The site on this target mixes acidic side chains, histidines, aromatic rings and exposed backbone, so a binder has to cover nonpolar surface without leaving the polar groups beside it unpartnered. The target is probable neutral protease 2 homolog ARB_00849 from Arthroderma benhamiae, and the binder is an 88-residue minibinder. All structures and binding effects here are computed, not measured.

Target sequence: TNIDTSSCTQGQLDALEGALYNSAALAQAAAEAAPSNLNTVAEFFKSTSSSTVNTIVSRLQSVASESSYVDYGSTTYYCTDSMNGCSPGVLAYTLPDQNLIFNCPIYYSDLPALAQSCYEQDQATTTLHEMTHNSAVVSPFCDDLGYGYEDATSLSAAQAIQNADSYALFANGKLILHLHEKSGF

Starting binder: MKGLSEEEYESIRMKISFFLQMFGQGPPKDEVKAKRLVMDMLEIIRDGGDPEEFEEKAREAREIVKDLPEDVRENLEEVLDFLEELAR

The predicted pose of the binder on its target:
């Protein structure tokens, strides 16, 4: 991801670099977990076919690759709203054909770096979500058809595979569930 | 209803997504629900589905949009009008 540092305070830059690091880690872990966690794949994406699993894995790996390094890839990420896309309640937005992502003020003021509970919003999963809107990262780029656990898990298979938040929730929920399963409890 | 090819469906879906700005995180829940109903309606058209199911979703969407901000409401109503014509 290429960060437009002229759009950033130092605090915003630190937060975004942290979110990119955490987003890459979450996306990679989710890609590795998907083939062996088909119940969770079915829960979020309504299909366990090899085509569905391969698509999810490929897209999460693409997000992980794009988010792993600064000065790398096709995304340009702005810390602030230079295109006037923010409105009340909006955390971030994307221009899919231009591979541009913009954070809104409440991304910094209202979100922790990482949530403590499954499916809660944080900076890392918000950034992961926006990456799925970029056409160079995910093709065809995702839409926003449902936000949060209940809405995302109520989508059809065709809707879920194209829903940005479904990937973010799968990655966040899978990481927390994975850590819980390893602890034996 | 008559179906849509995959190419026709994807072209229309992308135009609606850009028109309704469906790639930002955080809009109010009623706005998201209305946009989802729009996509449900397009899927019913694509699949040659039940006209009564299509009409029920259109009715639900139009009730929700009444309470949305004017600019969002007008855009959603324009898309709903488009989908109802496409379904005929």

The binder meets the target with its first two helices and the loop between them.

Against the target, the G24K/R36T mutant is predicted to perform worse than the starting design. Originally, the backbone of binder loop residue Gly24 hydrogen-bonds to target Asp144 and Tyr147, while Arg36, in helix 2, bonds to target Ser154. The mutant cannot be placed reliably, and neither edit can be blamed alone.

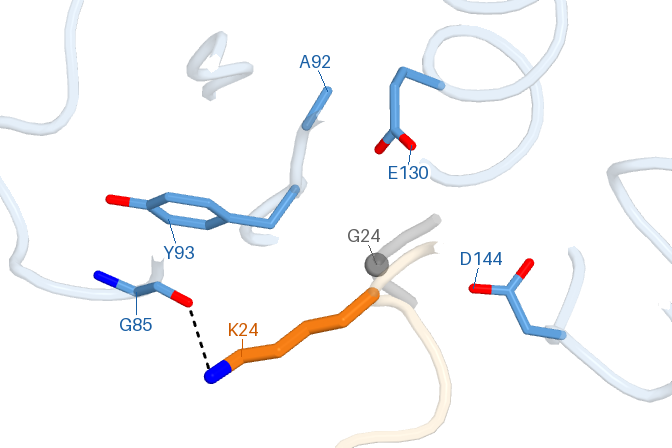
G24K, old side chain gray and new orange, with target residues including Tyr93 and Asp144 in blue. Here and below, any dashes link polar atoms that lie close in one sampled model; the text follows the consensus of the predictions, so the two can differ.

The computed outcome of G26D is no real change in binding. Loop residue Gly26 only grazes target Gly89, Val90 and Tyr147, and the aspartate's position is uncertain. The starting design stays.

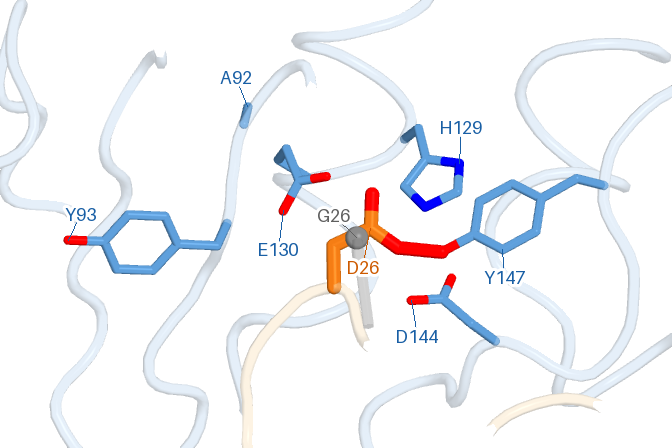
G26D near target Tyr93, His129 and Tyr147, with the old binder laid onto the new pose.

Under E43H, modelled binding is worse. Glu43, in binder helix 2, lies against target Gln159 and hydrogen-bonds to it. Histidine may fail to reproduce that bond, though there is no dependable structure to check.

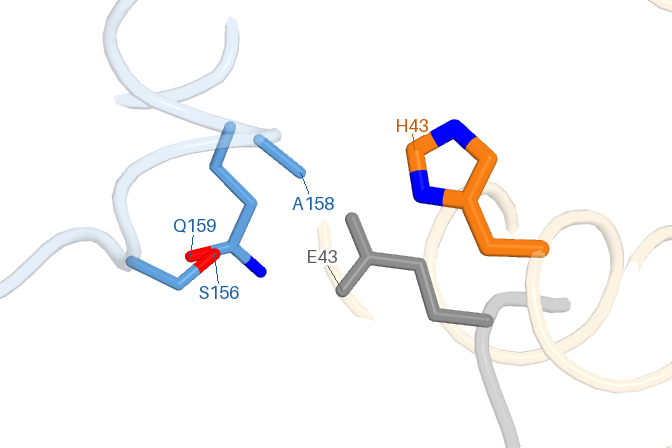
E43H with target Ser156, Ala158 and Gln159.

The Q25L/V32L mutant is expected to bind less strongly. Binder Gln25 pairs its backbone with target Leu91 and Ala92 and reaches Thr126 and His129, while binder Val32 rests on target Tyr147. Leucine may suit the polar surroundings of position 25 poorly, but the pose is unresolved and the edits are confounded.

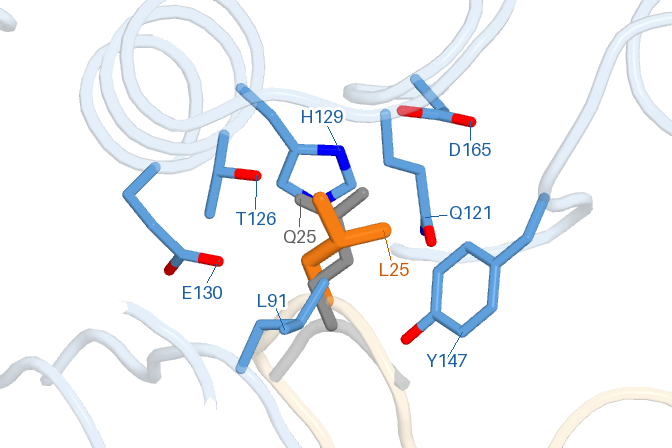
Q25L among target Leu91, Thr126, His129 and Asp165.

With G24V, the binder's predicted hold on the target is about unchanged, and the edit is not kept. Gly24 bonds to the target through backbone atoms that valine also has, which could explain the tolerance, although the new geometry is uncertain.

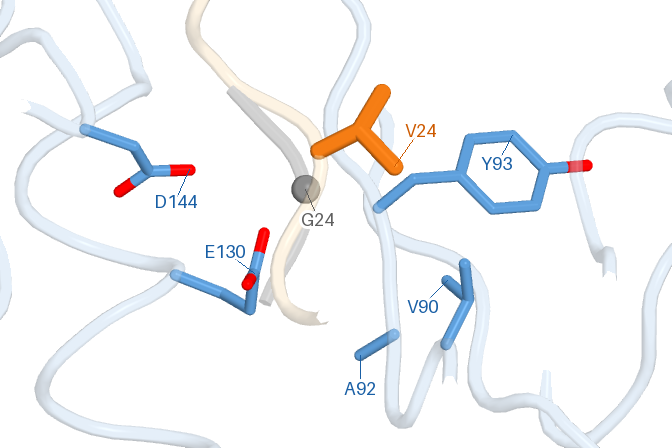
G24V beside target Val90, Tyr93 and Asp144.

The computed binding outlook for F18L/G24R is positive, and this becomes the best design so far. In helix 1, Leu18 keeps the phenylalanine's contact with target Phe141 but not with Asp97. Binder Arg24 retains the backbone bonds to target Asp144 and Tyr147 and adds packing against Tyr93. A long arginine can lie well along an aromatic ring, but either edit could supply the gain.

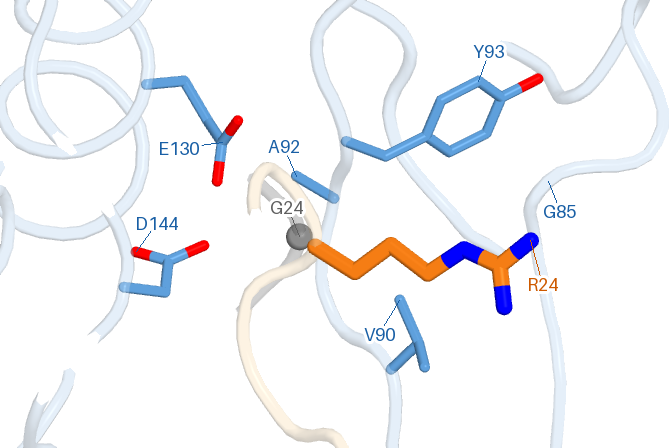
G24R beside target Gly85, Tyr93 and Asp144.

M22S/V32I is predicted to perform worse than the best design so far. Binder Met22, in the loop, pairs with the backbone of target Asp144 and leans on Leu145, and binder Val32 meets target Tyr147. Serine may give up nonpolar contact, or isoleucine may crowd the ring; no trustworthy pose settles the question.

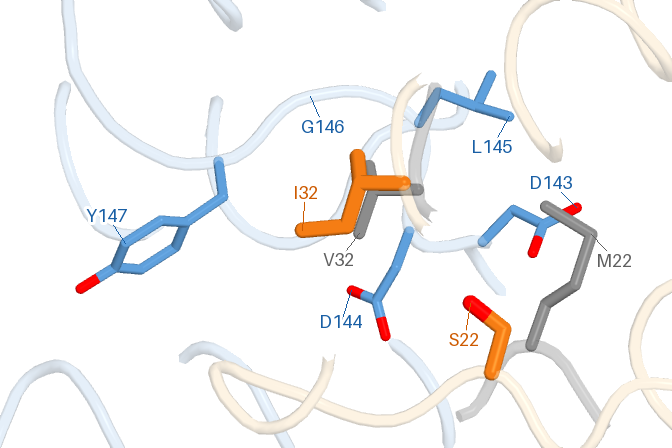
M22S/V32I with target Asp144, Leu145 and Tyr147.

The outcome of K15E is a slight gain in predicted binding, and the edit is carried forward. Neither residue at this helix 1 position contacts the target steadily. Elsewhere, binder Leu18 gains target Pro96 and binder Lys29 regains a salt bridge to target Asp151, so any benefit seems indirect.

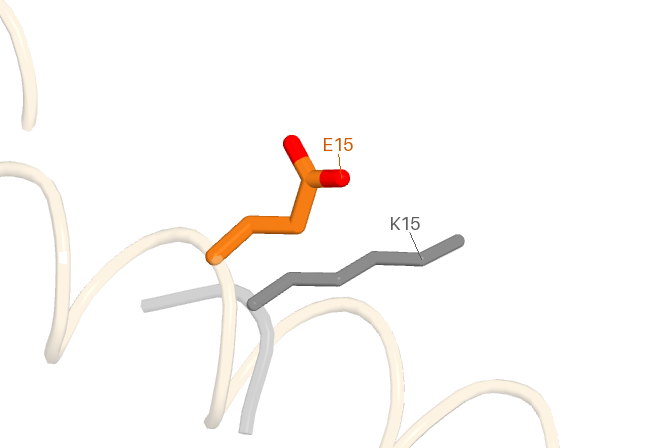
K15E, with no target residue close enough to be drawn.

Under M22H, computed binding is worse. Methionine touches target Asp143 and Leu145 and bonds to the Asp144 backbone, whereas histidine contacts target Leu95 instead. Binder Arg13 also loses its salt bridge to target Asp143, suggesting a wider disturbance along this acidic loop.

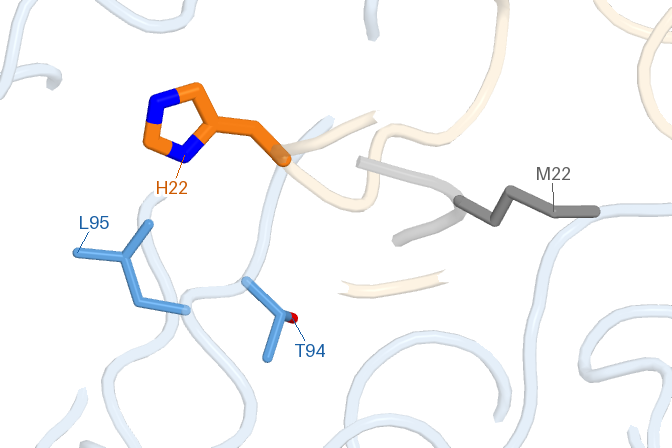
M22H near target Thr94 and Leu95, with the old binder laid onto the new pose.

The D40E mutant is expected to bind about as strongly as the best design so far, and is set aside. Either acid hydrogen-bonds from helix 2 to target Gln159. Binder Arg36 trades a bond to the backbone of target Ser154 for one to Leu145, apparently an even exchange.

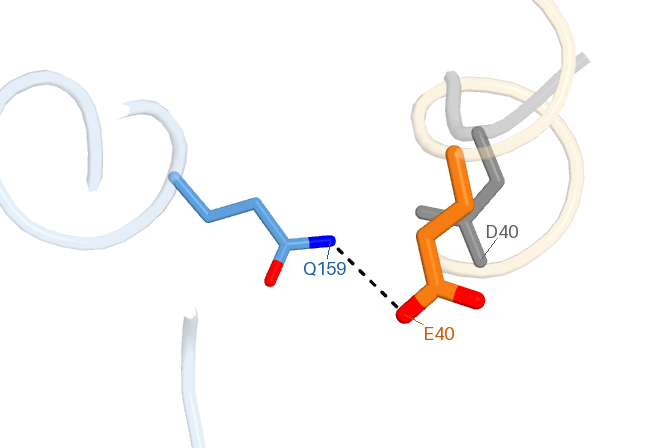
D40E with target Gln159.

With P27A, the modelled hold tightens, and the edit is kept. Binder Pro27 sits against target Tyr147, while alanine only brushes that ring and Val90. Binder Phe23 gains target Phe141, but binder Met22 loses its backbone bond to target Asp144. The contacts offer no clear explanation; removing proline may let the loop settle differently.

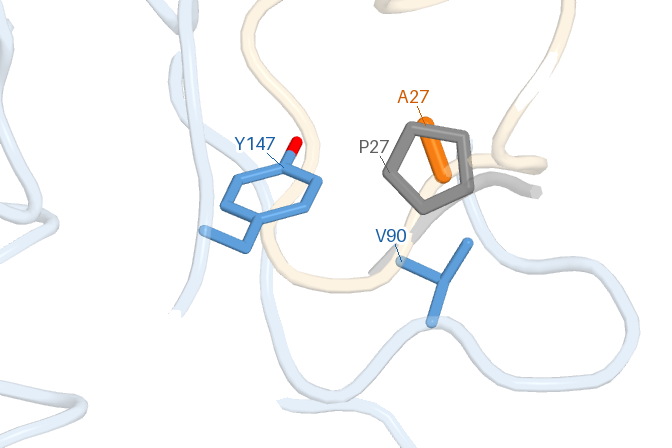
P27A beside target Val90 and Tyr147.

For Q25K, the predicted binding outlook is positive, making it the best design so far. Lysine preserves glutamine's backbone pairing with target Leu91 and Ala92. It adds a salt bridge to target Asp165, a hydrogen bond to Thr126, contact with Gln121 and a bond from its own backbone to Glu130. A long, positively charged side chain seems to complement this acidic pocket.

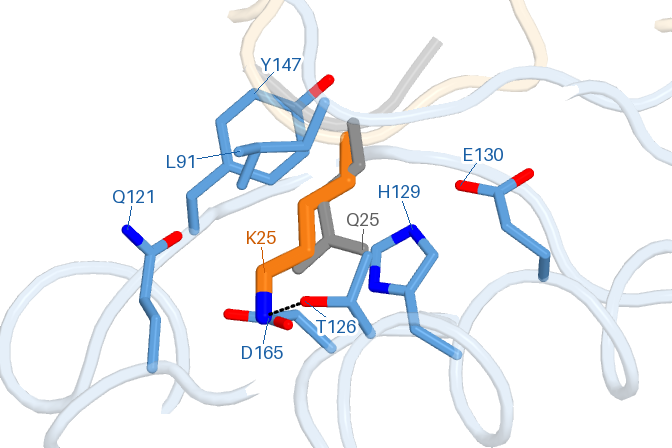
Q25K among target Gln121, Thr126, Glu130 and Asp165.

Against the target, R13N is computed to do worse than the best design so far. Binder Arg13, in helix 1, currently rests on target Gln162, which asparagine hardly reaches. Binder Met14 also loses target Phe141. Since the arginine has no salt bridge in this background, lost reach is a plausible cause.

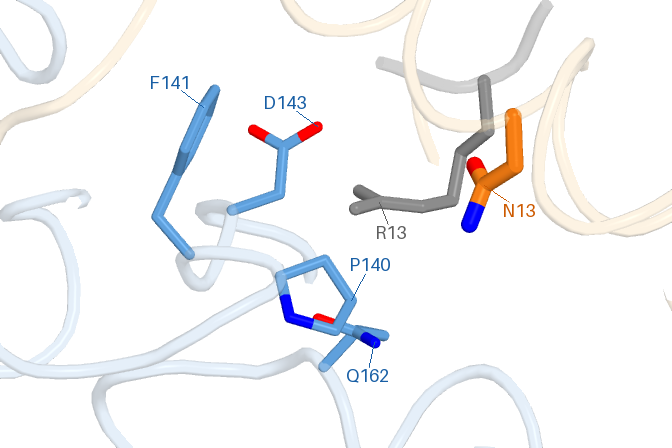
R13N near target Phe141, Asp143 and Gln162.

The outcome of D40E, now on a binder carrying P27A and Q25K, is a gain in predicted binding, and it is kept. The hydrogen bond to target Gln159 persists. Meanwhile, binder Arg13 recovers its salt bridge to target Asp143 and its bond to the Phe141 backbone. The longer acid may allow better seating, and its value evidently depends on the background.

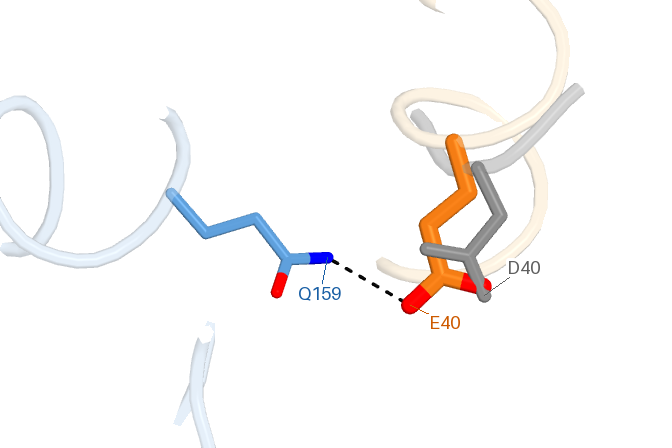
D40E beside target Gln159.

Under L18G, modelled binding is far worse. Binder Leu18 covers target Pro96 and Phe141, whereas glycine scarcely meets Phe141, and the salt bridge from binder Arg13 disappears. Glycine probably both uncovers a hydrophobic patch and destabilizes helix 1.

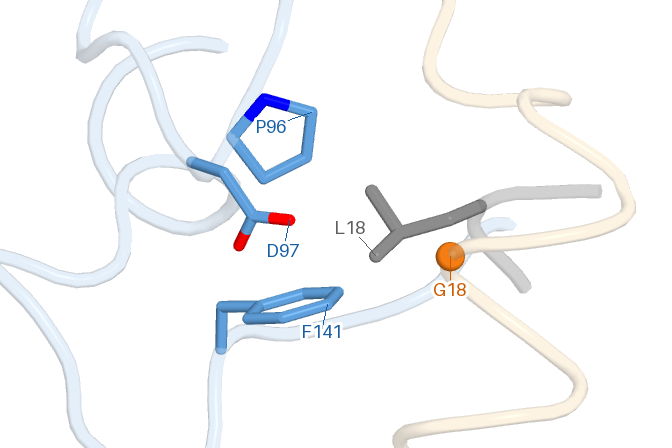
L18G with target Pro96, Asp97 and Phe141.

The M22N/R36Y mutant is expected to bind about as strongly as the best design so far, and is not adopted. Binder Asn22 keeps the backbone pairing with target Asp144 and adds a side-chain bond to that backbone. Binder Tyr36 leaves arginine's partner, target Leu145, for Leu155 and Gln159. The edits may each be neutral or may cancel.

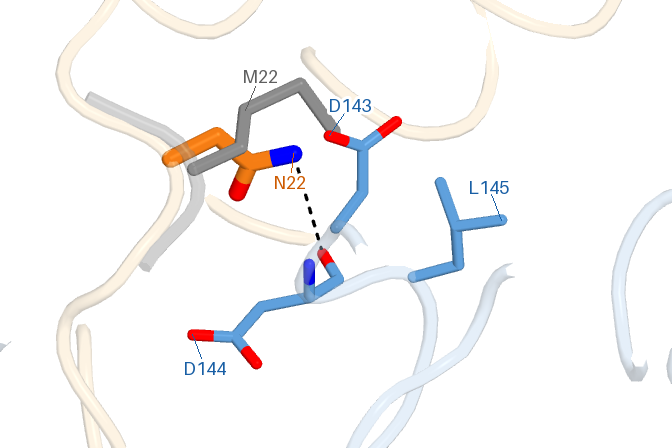
M22N beside target Asp143, Asp144 and Leu145.

With F23Y, the predicted hold is essentially unchanged, so phenylalanine stays in the binder loop. Both residues pair with the backbone of target Thr94 and lie against Pro96 and His133. Tyrosine adds contact with target Leu95 but lacks the backbone bond to Asp144.

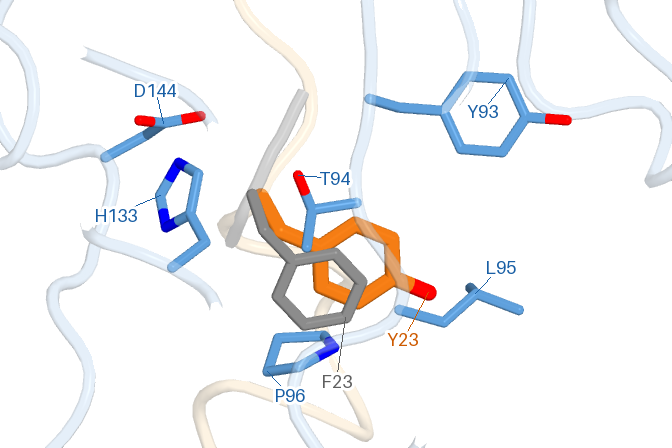
F23Y among target Thr94, Leu95, Pro96 and His133.

The computed binding outlook for F23K is neutral, and it is not retained. Lysine also pairs with target Thr94 and contacts Pro96 and His133. It forms a salt bridge to target Asp143 as binder Arg13 loses its own, so one charge pair may simply replace another.

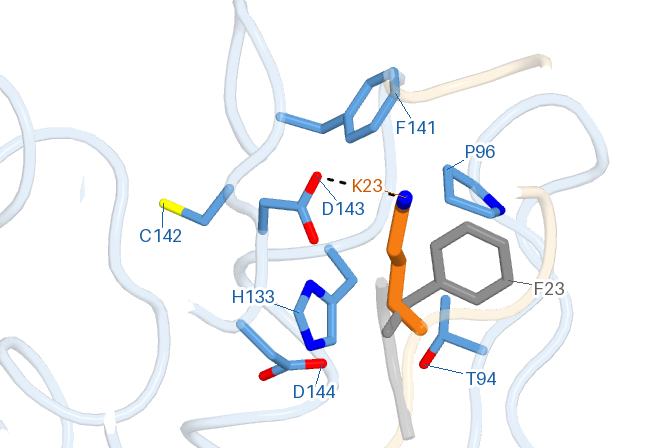
F23K among target Thr94, Pro96, His133 and Asp143.

The best design overall carries K15E/F18L/G24R/Q25K/P27A/D40E. It is predicted to bind far better than the start, with a confidently modelled interface.

Final binder: MKGLSEEEYESIRMEISLFLQMFRKGAPKDEVKAKRLVMEMLEIIRDGGDPEEFEEKAREAREIVKDLPEDVRENLEEVLDFLEELAR

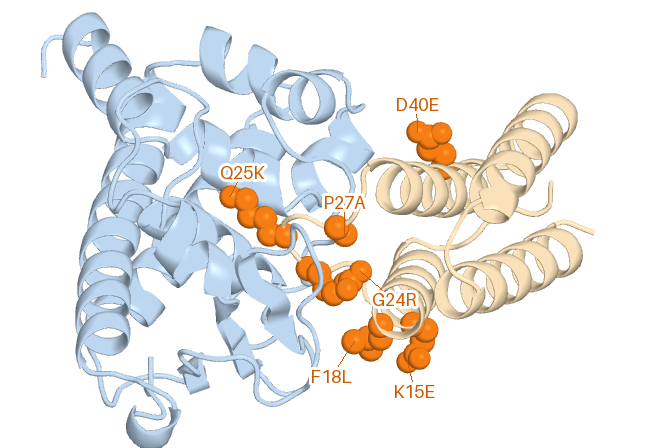
The whole final complex, target pale blue and binder pale orange, with side chains that differ from the start as orange spheres.

The predictions favor a binder whose loop, at positions 22 to 25, pairs its backbone with target Leu91, Ala92, Thr94 and Asp144. Lysine suits position 25, reaching target Asp165. Arginine at 24 lies on target Tyr93, though its benefit is never isolated. Position 23 accepts phenylalanine, tyrosine or lysine against target Pro96 and His133, and alanine is preferred to proline at 27.

On the binder's helices, the models favor a hydrophobic side chain at 18 over target Pro96 and Phe141, arginine at 13 near target Asp143 and, with the edited loop in place, glutamate at 40 toward target Gln159. Binder Val32 and Met39 cover target Leu145. The predictions argue most strongly against glycine at 18, and also against shortening 13 to asparagine or placing histidine at 22 or 43.